# Shaping an antibody Fv against a PepSY domain-containing protein

The starting design is an antibody Fv of 225 residues, and it has no reliably predicted position on its target, a PepSY domain-containing protein from Alphaproteobacteria.

Starting design: VH: EVQLLESGGGLVQPGGSLRLSCAASGFTFSRYRMNWVRQAPGKGLEWVSSINGDGSTTYYADSVKGRFTISRDNSKNTLYLQMNSLRAEDTAVYYCAGGGSGDTGPVWGQGTTVTVSS VL: DIQMTQSPSSLSASVGDRVTITCRSSQRIAVFLNWYQQKPGKAPKLLIFVASKLQSGVPSRFRGSGSETDFTLTISGLQPEDSATYYCQQSLIFPLTFGGGTKVEIK

Target: MRTLFAAAVVAALTLTAAPQAFASGVTLTPETEAAIRTKLTAEGYDVSKIKTEDGLYEAYVRTKDGKKQELFLDQTLTVVRTKTQN

Structure prediction before any mutation:
């Protein structure tokens, strides 16, 4: 089992998310991106890009075997879906 | 409205088998990881098993590996837990949990009771 | 495996009190900590996720804080409906693990 160090980046712009109070879904911030990278690195992934898609976080990753995957996370930063390229 | 409804609990003898079902509605079931969590009488919560949205990856607690099999049928919006070689210590309320959306997080069912007794 | 140690195991407090529940992980888990509320005979309900973020529909008297190994759930202005058992749960890695629970009773 891996032990991870996470340096929490101070949340910089949570107030700039106020206009999105009318939309459901997740908001990508530097803090959330860092947390997602921490989690996925702990699970053994090499993380290249994180964005939002369809109300979820979407992470582009590579497994140790070199396979490309897209991982989707909800607001609790739990991986809820995996899309694998074979 | 997101709903999860467990069924299939009952009384079973040690060494027996039981299959639990969890009917899901109100969200795109095939897109979400689903979980089984159990609670023995008077005890805390214990994670049992998880399965990703397309069913390709499963995870099990050590206490159930080799005896329990998590599965899903995305055409029926149903999660399953096949429980074999049941033991007295498997006696618990079994909850399914998962689903929701990016802004609501996972939802829990009301649970189904499994009693393993002679 | 990451063990989660909750304290206290139970407490009794009056309406209006400030109560504090702690959760300690055996390994650093960054902010991957959830808090659940469970009332007798009911399923658990998510209160707090990512250590400090409040789930929709949860009263603002609930506050989560902490990171890495030490986490706290605070209820400011305890209400009768807060009588329940509270669980922390780490969500960083499998196996997912819960704390032993804290039973909160109203005097």
């Amino acid at each position: 089992m891996r032990t991870l160090f996470a340096a929490a980046v101070v949340a910089a712009l949570t107030l700039t998310a106020a206009p999105q109070a009318f939309a459901s879904g997740v908001t990508l911030t530097p803090e959330t991106e860092a947390a997602i990278r921490t989690k996925l690195t702990a699970e053994g992934y090499d993380v290249s890009k994180i964005k939002t898609e369809d109300g979820l976080y979407e992470a582009y990753v590579r497994t140790k075997d070199g396979k490309k995957q897209e991982l989707f996370l909800d607001q609790t930063l739990t991986v809820v879906r995996t899309k694998t390229q074979n | 409205e997101v709903q999860l409804l467990e069924s299939g609990g009952g009384l079973v003898q040690p060494g027996g088998s039981l299959r639990l079902s969890c009917a899901a509605s109100g969200f795109t079931f095939s897109r979400y990881r689903m979980n089984w969590v159990r609670q023995a009488p008077g005890k805390g919560l214990e994670w049992v098993s998880s399965i990703n949205g397309d069913g390709s990856t499963t995870y099990y607690a050590d206490s159930v590996k080799g005896r329990f099999t998590i599965s899903r049928d995305n055409s029926k919006n149903t999660l399953y837990l096949q429980m074999n070689s049941l033991r007295a210590e498997d006696t618990a309320v079994y909850y399914c949990a998962g689903g929701g959306s990016g802004d609501t997080g996972p939802v829990w069912g009301q649970g189904t009771t499994v009693t393993v007794s002679s | 495996d990451i063990q989660m140690t909750q304290s206290p195991s139970s407490l009794s407090a009056s309406v209006g009190d400030r109560v504090t529940i702690t959760c300690r992980s055996s390994q650093r888990i960054a902010v991957f900590l959830n808090w659940y509320q469970q009332k007798p005979g009911k399923a658990p309900k998510l209160l707090i996720f990512v250590a400090s973020k409040l789930q929709s529909g949860v009263p603002s008297r609930f506050r989560g804080s902490g990171s890495e190994t030490d986490f706290t759930l605070t209820i400011s202005g305890l209400q009768p409906e807060d009588s329940a058992t509270y669980y922390c749960q780490q969500s960083l890695i499998f196996p997912l693990t819960f704390g032993g629970g804290t039973k909160v009773e109203i005097k």

All structures and binding outcomes here are computer predictions, not measurements. Numbering runs sequentially along each chain, without an antibody scheme. Each step mutates the parent, meaning the best design so far, and is judged against it.

## Light-chain Ser91Thr/Leu92Ile

Statement: Ser91Thr/Leu92Ile would impair predicted recognition of the target. True?

Prediction: True, recognition would be impaired. Both mutations put branching next to the CDR-L3 backbone, which may constrain the loop. Neither design docks convincingly, and the two effects cannot be separated. The parent stays.

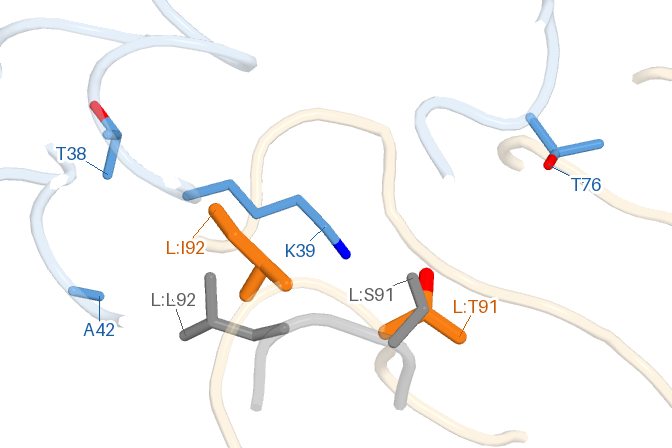
Light-chain Ser91Thr/Leu92Ile, with old side chains gray, new ones orange, and target Thr38, Lys39, Ala42 and Thr76 blue. The close-ups each come from a single predicted structure, whose polar contacts are dashed; the text goes by what most predictions agree on, which may be fewer bonds.

## Light-chain Val50Ser

Is modelled binding preserved, improved, or reduced following Val50Ser?

Prediction: Reduced. Serine replaces a hydrophobic CDR-L2 side chain with a smaller, polar one. Lost nonpolar surface is a plausible cause, though there is no dependable pose to confirm it. Valine stays.

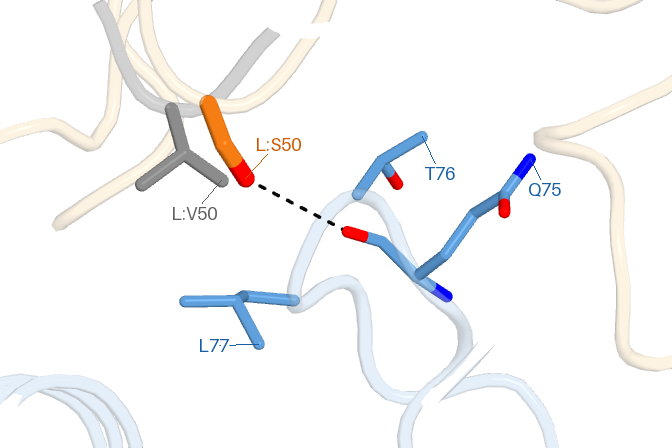
Light-chain Val50Ser with target Gln75, Thr76 and Leu77.

## Heavy-chain Arg33Gly

Classify the effect of Arg33Gly on computed affinity: enhancing, neutral, or detrimental?

Prediction: Detrimental. Glycine removes a long, positive side chain and may loosen CDR-H1. The placement remains uncertain, so no contact explains the loss. Arginine is retained.

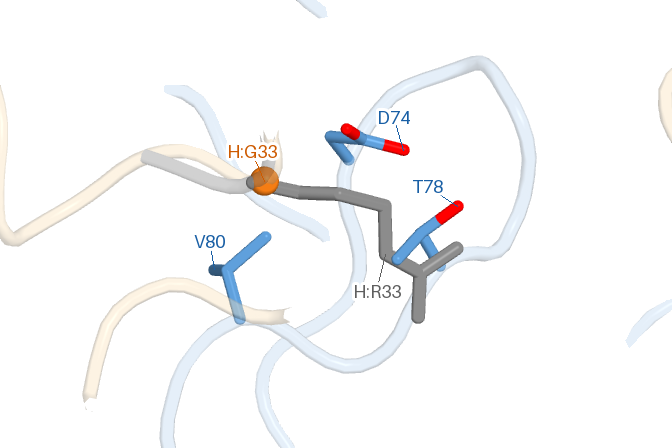
Heavy-chain Arg33Gly, overlaid, with target Asp74, Thr78 and Val80.

## Heavy-chain Tyr32Thr

Does Tyr32Thr leave the expected affinity intact?

Prediction: Yes, it is about the same. Trading this CDR-H1 aromatic ring for a small hydroxyl-bearing side chain leaves the Fv without a settled position. The mutation is not carried forward.

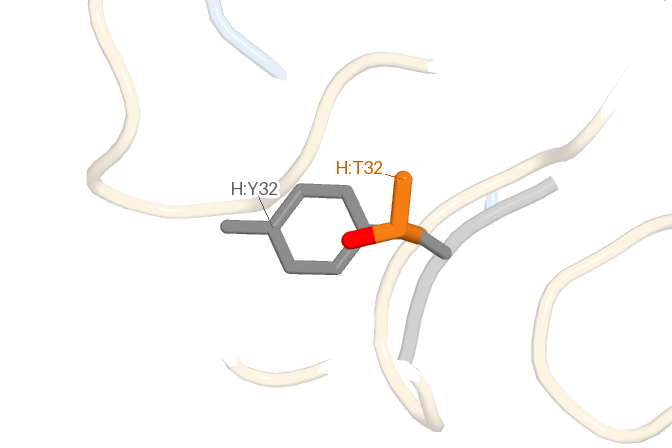
Heavy-chain Tyr32Thr, overlaid, with no target residue near enough to draw.

## Light-chain Phe49Trp

Judge the Phe49Trp variant: does predicted binding drop?

Prediction: Yes, it drops. The larger indole ring may fit poorly at this framework position, but neither design has a trustworthy pose in which to check. Phenylalanine stays.

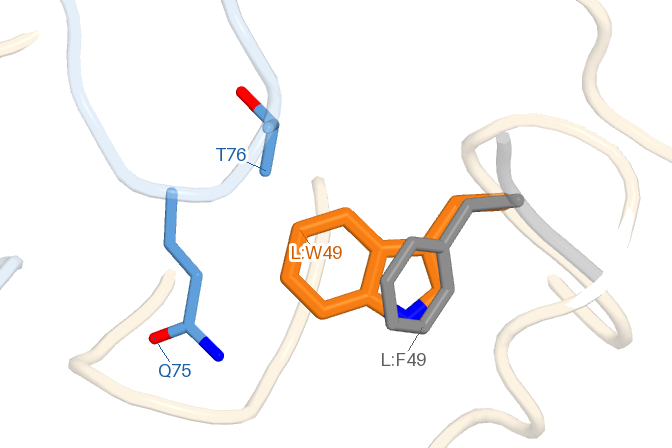
Light-chain Phe49Trp, overlaid, with target Gln75 and Thr76.

## Light-chain Phe94His

Statement: Phe94His would impair modelled recognition of the target. True?

Prediction: Not true; recognition would improve. With a smaller, more polar ring in CDR-L3, the Fv now takes a well-defined position. Histidine itself makes no consistent target contact, so direct interactions do not explain the gain. This becomes the parent.

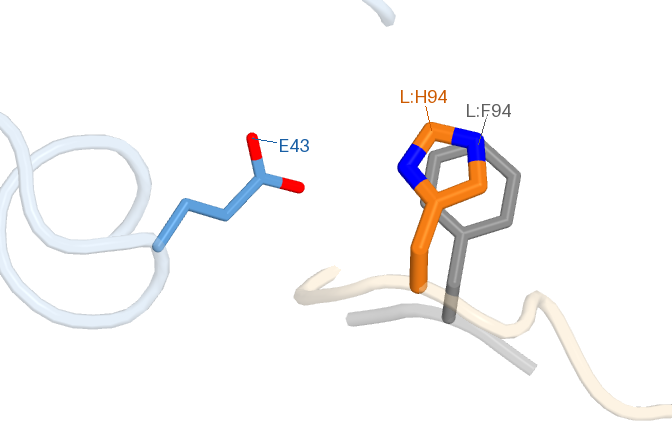
Light-chain Phe94His with target Glu43.

## Heavy-chain Arg31Ser/light-chain Phe32Asp

Is predicted binding preserved, improved, or reduced following Arg31Ser/Phe32Asp?

Prediction: Greatly reduced. In the parent, heavy-chain Arg31 of CDR-H1 lies against target Arg81 despite their like charges, and light-chain Phe32 of CDR-L1 covers target Ala35, Lys39 and Leu77. The variant loses its defined pose. Burying aspartate against that largely nonpolar patch may be costly, but either mutation could be responsible. Both are discarded.

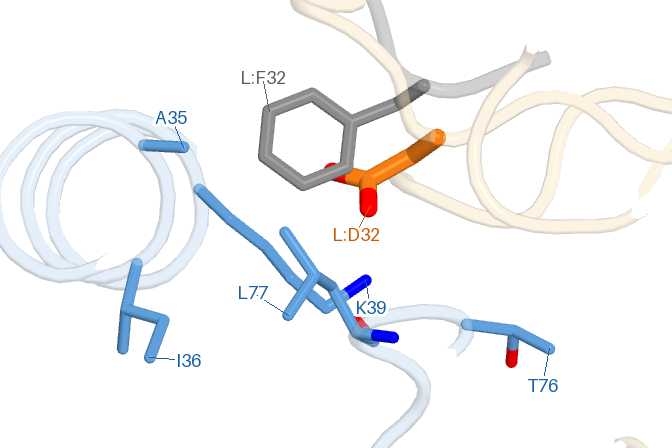
Light-chain Phe32Asp, overlaid, with target Ala35, Lys39 and Leu77.

## Light-chain Leu92Arg

Classify the effect of Leu92Arg on predicted affinity: enhancing, neutral, or detrimental?

Prediction: Strongly detrimental. This CDR-L3 leucine rests on Lys39 and Ala42 of the target helix, and its backbone hydrogen-bonds to that lysine. With arginine, the Fv no longer docks reliably, perhaps because a second positive charge is unwelcome there. The parent stands.

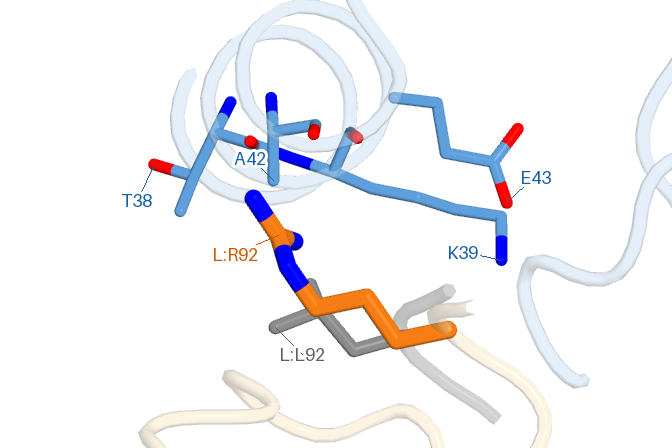
Light-chain Leu92Arg, overlaid, with target Thr38, Lys39, Ala42 and Glu43.

## Heavy-chain Arg31Lys

Does Arg31Lys leave the computed affinity intact?

Prediction: Yes, it is essentially intact. Lysine leans on target Arg81 just as arginine does and keeps a positive charge close to it. Both the packing and any repulsion probably persist. The parent keeps arginine.

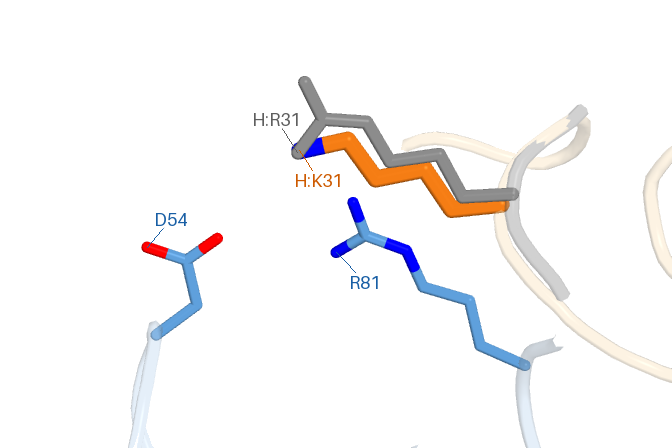
Heavy-chain Arg31Lys, overlaid, with target Asp54 and Arg81.

## Light-chain Phe32Leu

Judge the Phe32Leu variant: does modelled binding drop?

Prediction: No, it climbs. Leucine keeps the contacts with target Lys39 and Leu77 while giving up the one with Ala35. A smaller aliphatic group may fit better against the target's leucine and the hydrocarbon stem of its lysine, even though it reaches less far. The mutation is carried forward.

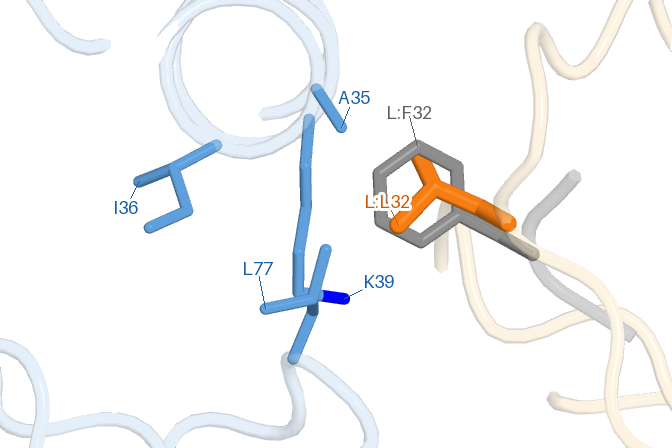
Light-chain Phe32Leu with target Ala35, Ile36, Lys39 and Leu77.

## Light-chain Val50Ile/Leu92Val

Statement: Val50Ile/Leu92Val would impair predicted recognition. True?

Prediction: True, and severely. In the parent, light-chain Val50 touches target Leu77, while light-chain Leu92 spans target Thr38, Lys39 and Ala42. The variant has no dependable placement. Isoleucine may crowd the target loop, or valine may fall short of the helix; the pair cannot tell us which. Neither is kept.

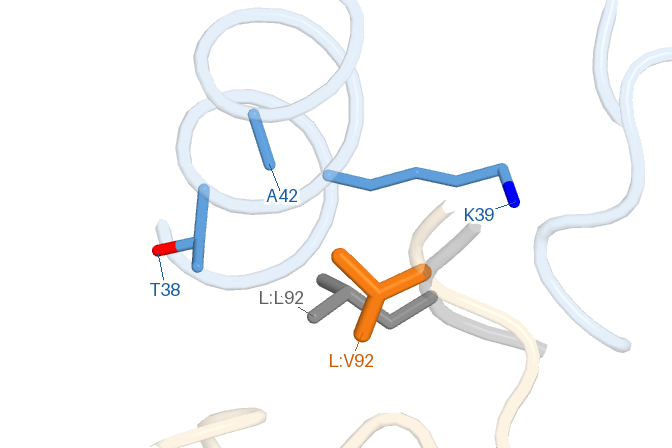
Light-chain Leu92Val with target Thr38, Lys39 and Ala42.

## Light-chain Phe49Thr

Is computed binding preserved, improved, or reduced following Phe49Thr?

Prediction: Reduced. Threonine still meets target Gln75 and Thr76, as phenylalanine does, but the backbone hydrogen bond between heavy-chain Gly102 and target Gln75 disappears. Since tryptophan also fares worse, phenylalanine may have the size needed to seat this target loop against CDR-H3. It stays.

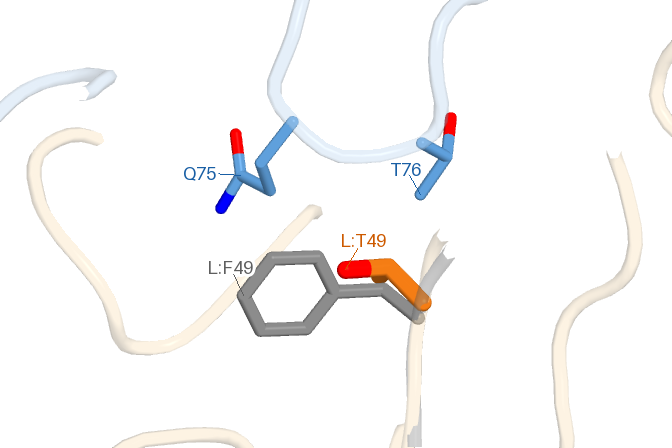
Light-chain Phe49Thr, overlaid, with target Gln75 and Thr76.

## Heavy-chain Arg33Asp

Classify the effect of Arg33Asp on modelled affinity: enhancing, neutral, or detrimental?

Prediction: Enhancing. Aspartate keeps the packing and backbone-to-backbone hydrogen bond with target Val80 but loses contact with Val79. Elsewhere, light-chain His94 gains a hydrogen bond to target Glu43. A short, acidic side chain may suit the neighborhood of target Arg81. Glycine's poorer result on an earlier parent suggests that simply removing arginine is not enough. Aspartate joins the parent.

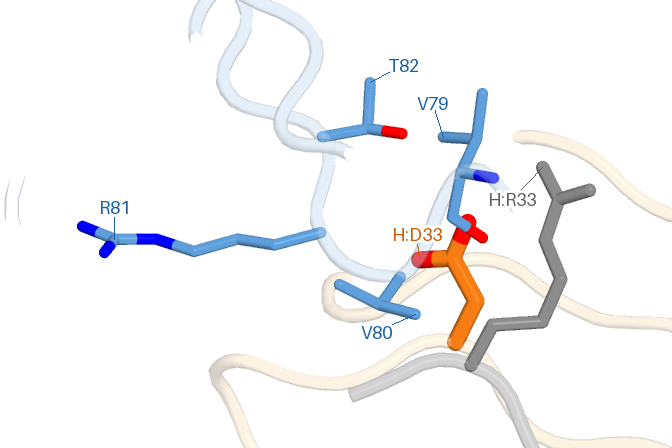
Heavy-chain Arg33Asp with target Val79, Val80, Arg81 and Thr82.

## Light-chain Ser91Asp

Does Ser91Asp leave the predicted affinity intact?

Prediction: No, affinity drops. This CDR-L3 residue keeps its backbone hydrogen bond to target Lys39 and adds a salt bridge with it, yet heavy-chain Arg31 loses its packing against target Arg81. Stripping water from the carboxylate may cost more than the ion pair returns. Serine stays.

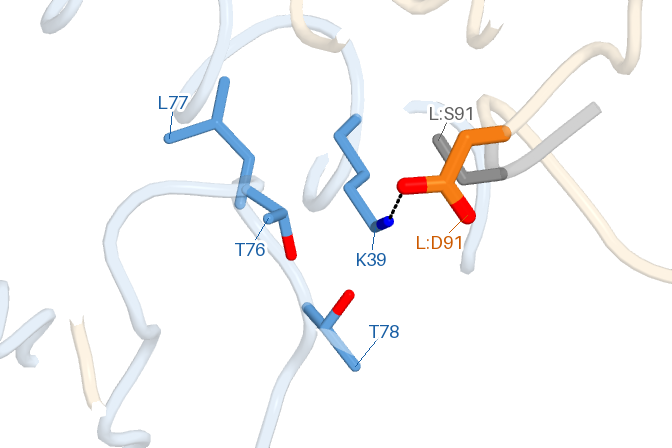
Light-chain Ser91Asp with target Lys39, Thr76, Leu77 and Thr78.

## Heavy-chain Asn52Leu

Judge the Asn52Leu variant: does expected binding drop?

Prediction: No, it climbs. Asparagine in CDR-H2 only grazes target Thr82, whereas leucine settles against it, plausibly using the threonine's methyl group as a nonpolar partner. The Fv also shifts on the target, so the gain may not be wholly local. This becomes the parent.

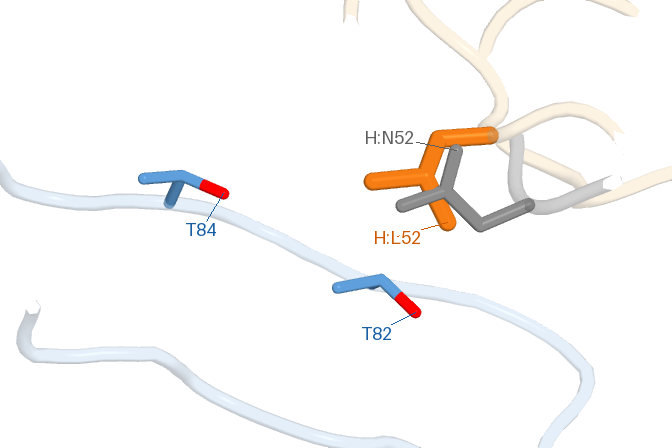
Heavy-chain Asn52Leu with target Thr82 and Thr84.

## Heavy-chain Tyr59Glu/light-chain Leu92Phe

Statement: Tyr59Glu/Leu92Phe would impair computed recognition. True?

Prediction: Not true; recognition would improve. Light-chain Phe92 covers target Thr38, Lys39 and Ala42 as leucine does, and restores a backbone hydrogen bond to Lys39 that this parent lacks. Heavy-chain position 59, in CDR-H2, has no lasting target contact before or after. The pose moves, and light-chain His94 loses a hydrogen bond to target Glu43. The ring may suit the helix surface, but neither mutation can take the credit alone. Both are kept.

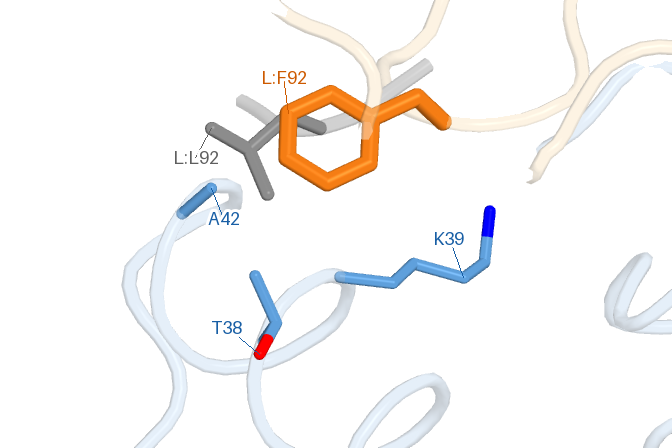
Light-chain Leu92Phe with target Thr38, Lys39 and Ala42.

## Heavy-chain Asp103Glu/light-chain Leu32Lys

Is predicted binding preserved, improved, or reduced following Asp103Glu/Leu32Lys?

Prediction: Sharply reduced. In the parent, heavy-chain Asp103 of CDR-H3 touches target Gly25 and hydrogen-bonds through its backbone to target Gln75, while light-chain Leu32 rests on target Lys39 and Leu77. The variant cannot be placed with confidence. The new lysine may repel target Lys39, though the longer glutamate could also disturb CDR-H3. The parent stands.

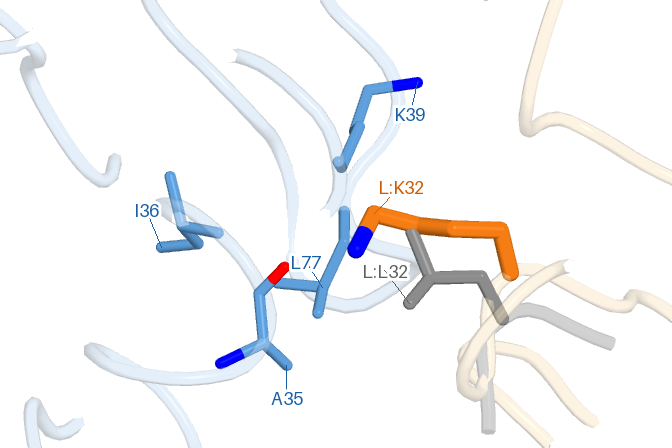
Light-chain Leu32Lys, overlaid, with target Ala35, Lys39 and Leu77.

## The resulting design

The best design carries heavy-chain Arg33Asp/Asn52Leu/Tyr59Glu and light-chain Phe32Leu/Leu92Phe/Phe94His. It is predicted to bind far better than the start, and its interface is modelled with confidence.

Final design: VH: EVQLLESGGGLVQPGGSLRLSCAASGFTFSRYDMNWVRQAPGKGLEWVSSILGDGSTTEYADSVKGRFTISRDNSKNTLYLQMNSLRAEDTAVYYCAGGGSGDTGPVWGQGTTVTVSS VL: DIQMTQSPSSLSASVGDRVTITCRSSQRIAVLLNWYQQKPGKAPKLLIFVASKLQSGVPSRFRGSGSETDFTLTISGLQPEDSATYYCQQSFIHPLTFGGGTKVEIK

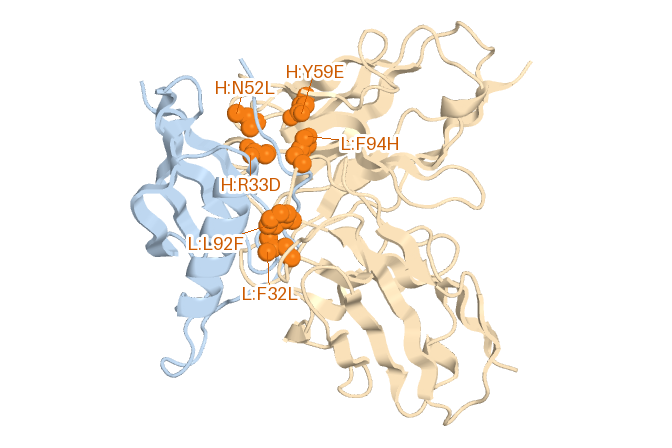
The final complex, with the target pale blue, the binder pale orange, and side chains that differ from the start as orange spheres.

## What does this target want from a binder?

Around target Lys39 and Leu77, the predictions favor uncharged, hydrophobic side chains: leucine at light-chain 32, valine at 50 and phenylalanine at 92, the last tested only alongside heavy-chain Glu59. The target lysine takes hydrogen bonds from the backbone of light-chain Ser91 and Phe92. At light-chain 94, near target Glu43, histidine is preferred to phenylalanine.

At target Gln75 and Thr76, the models favor light-chain Phe49 over a larger or smaller replacement. Heavy-chain Gly102 and Asp103, together with light-chain Gln55, hold the target glutamine through hydrogen bonds.

Along the target strand from Val80 to Thr82, they favor a short acidic residue at heavy-chain 33 and a hydrophobic one at 52. In the final model, heavy-chain Asp33 hydrogen-bonds to target Val80 and Thr82, and heavy-chain Leu32 has no part, since that position remains tyrosine and lies against target Val80 and Arg81.

The predictions argue against arginine at light-chain 92, aspartate at 91 despite its salt bridge, serine at 50, and glycine at heavy-chain 33. Charges at light-chain 32 and beta-branched residues at light-chain 92 also look unfavorable, although that evidence comes only from paired mutations.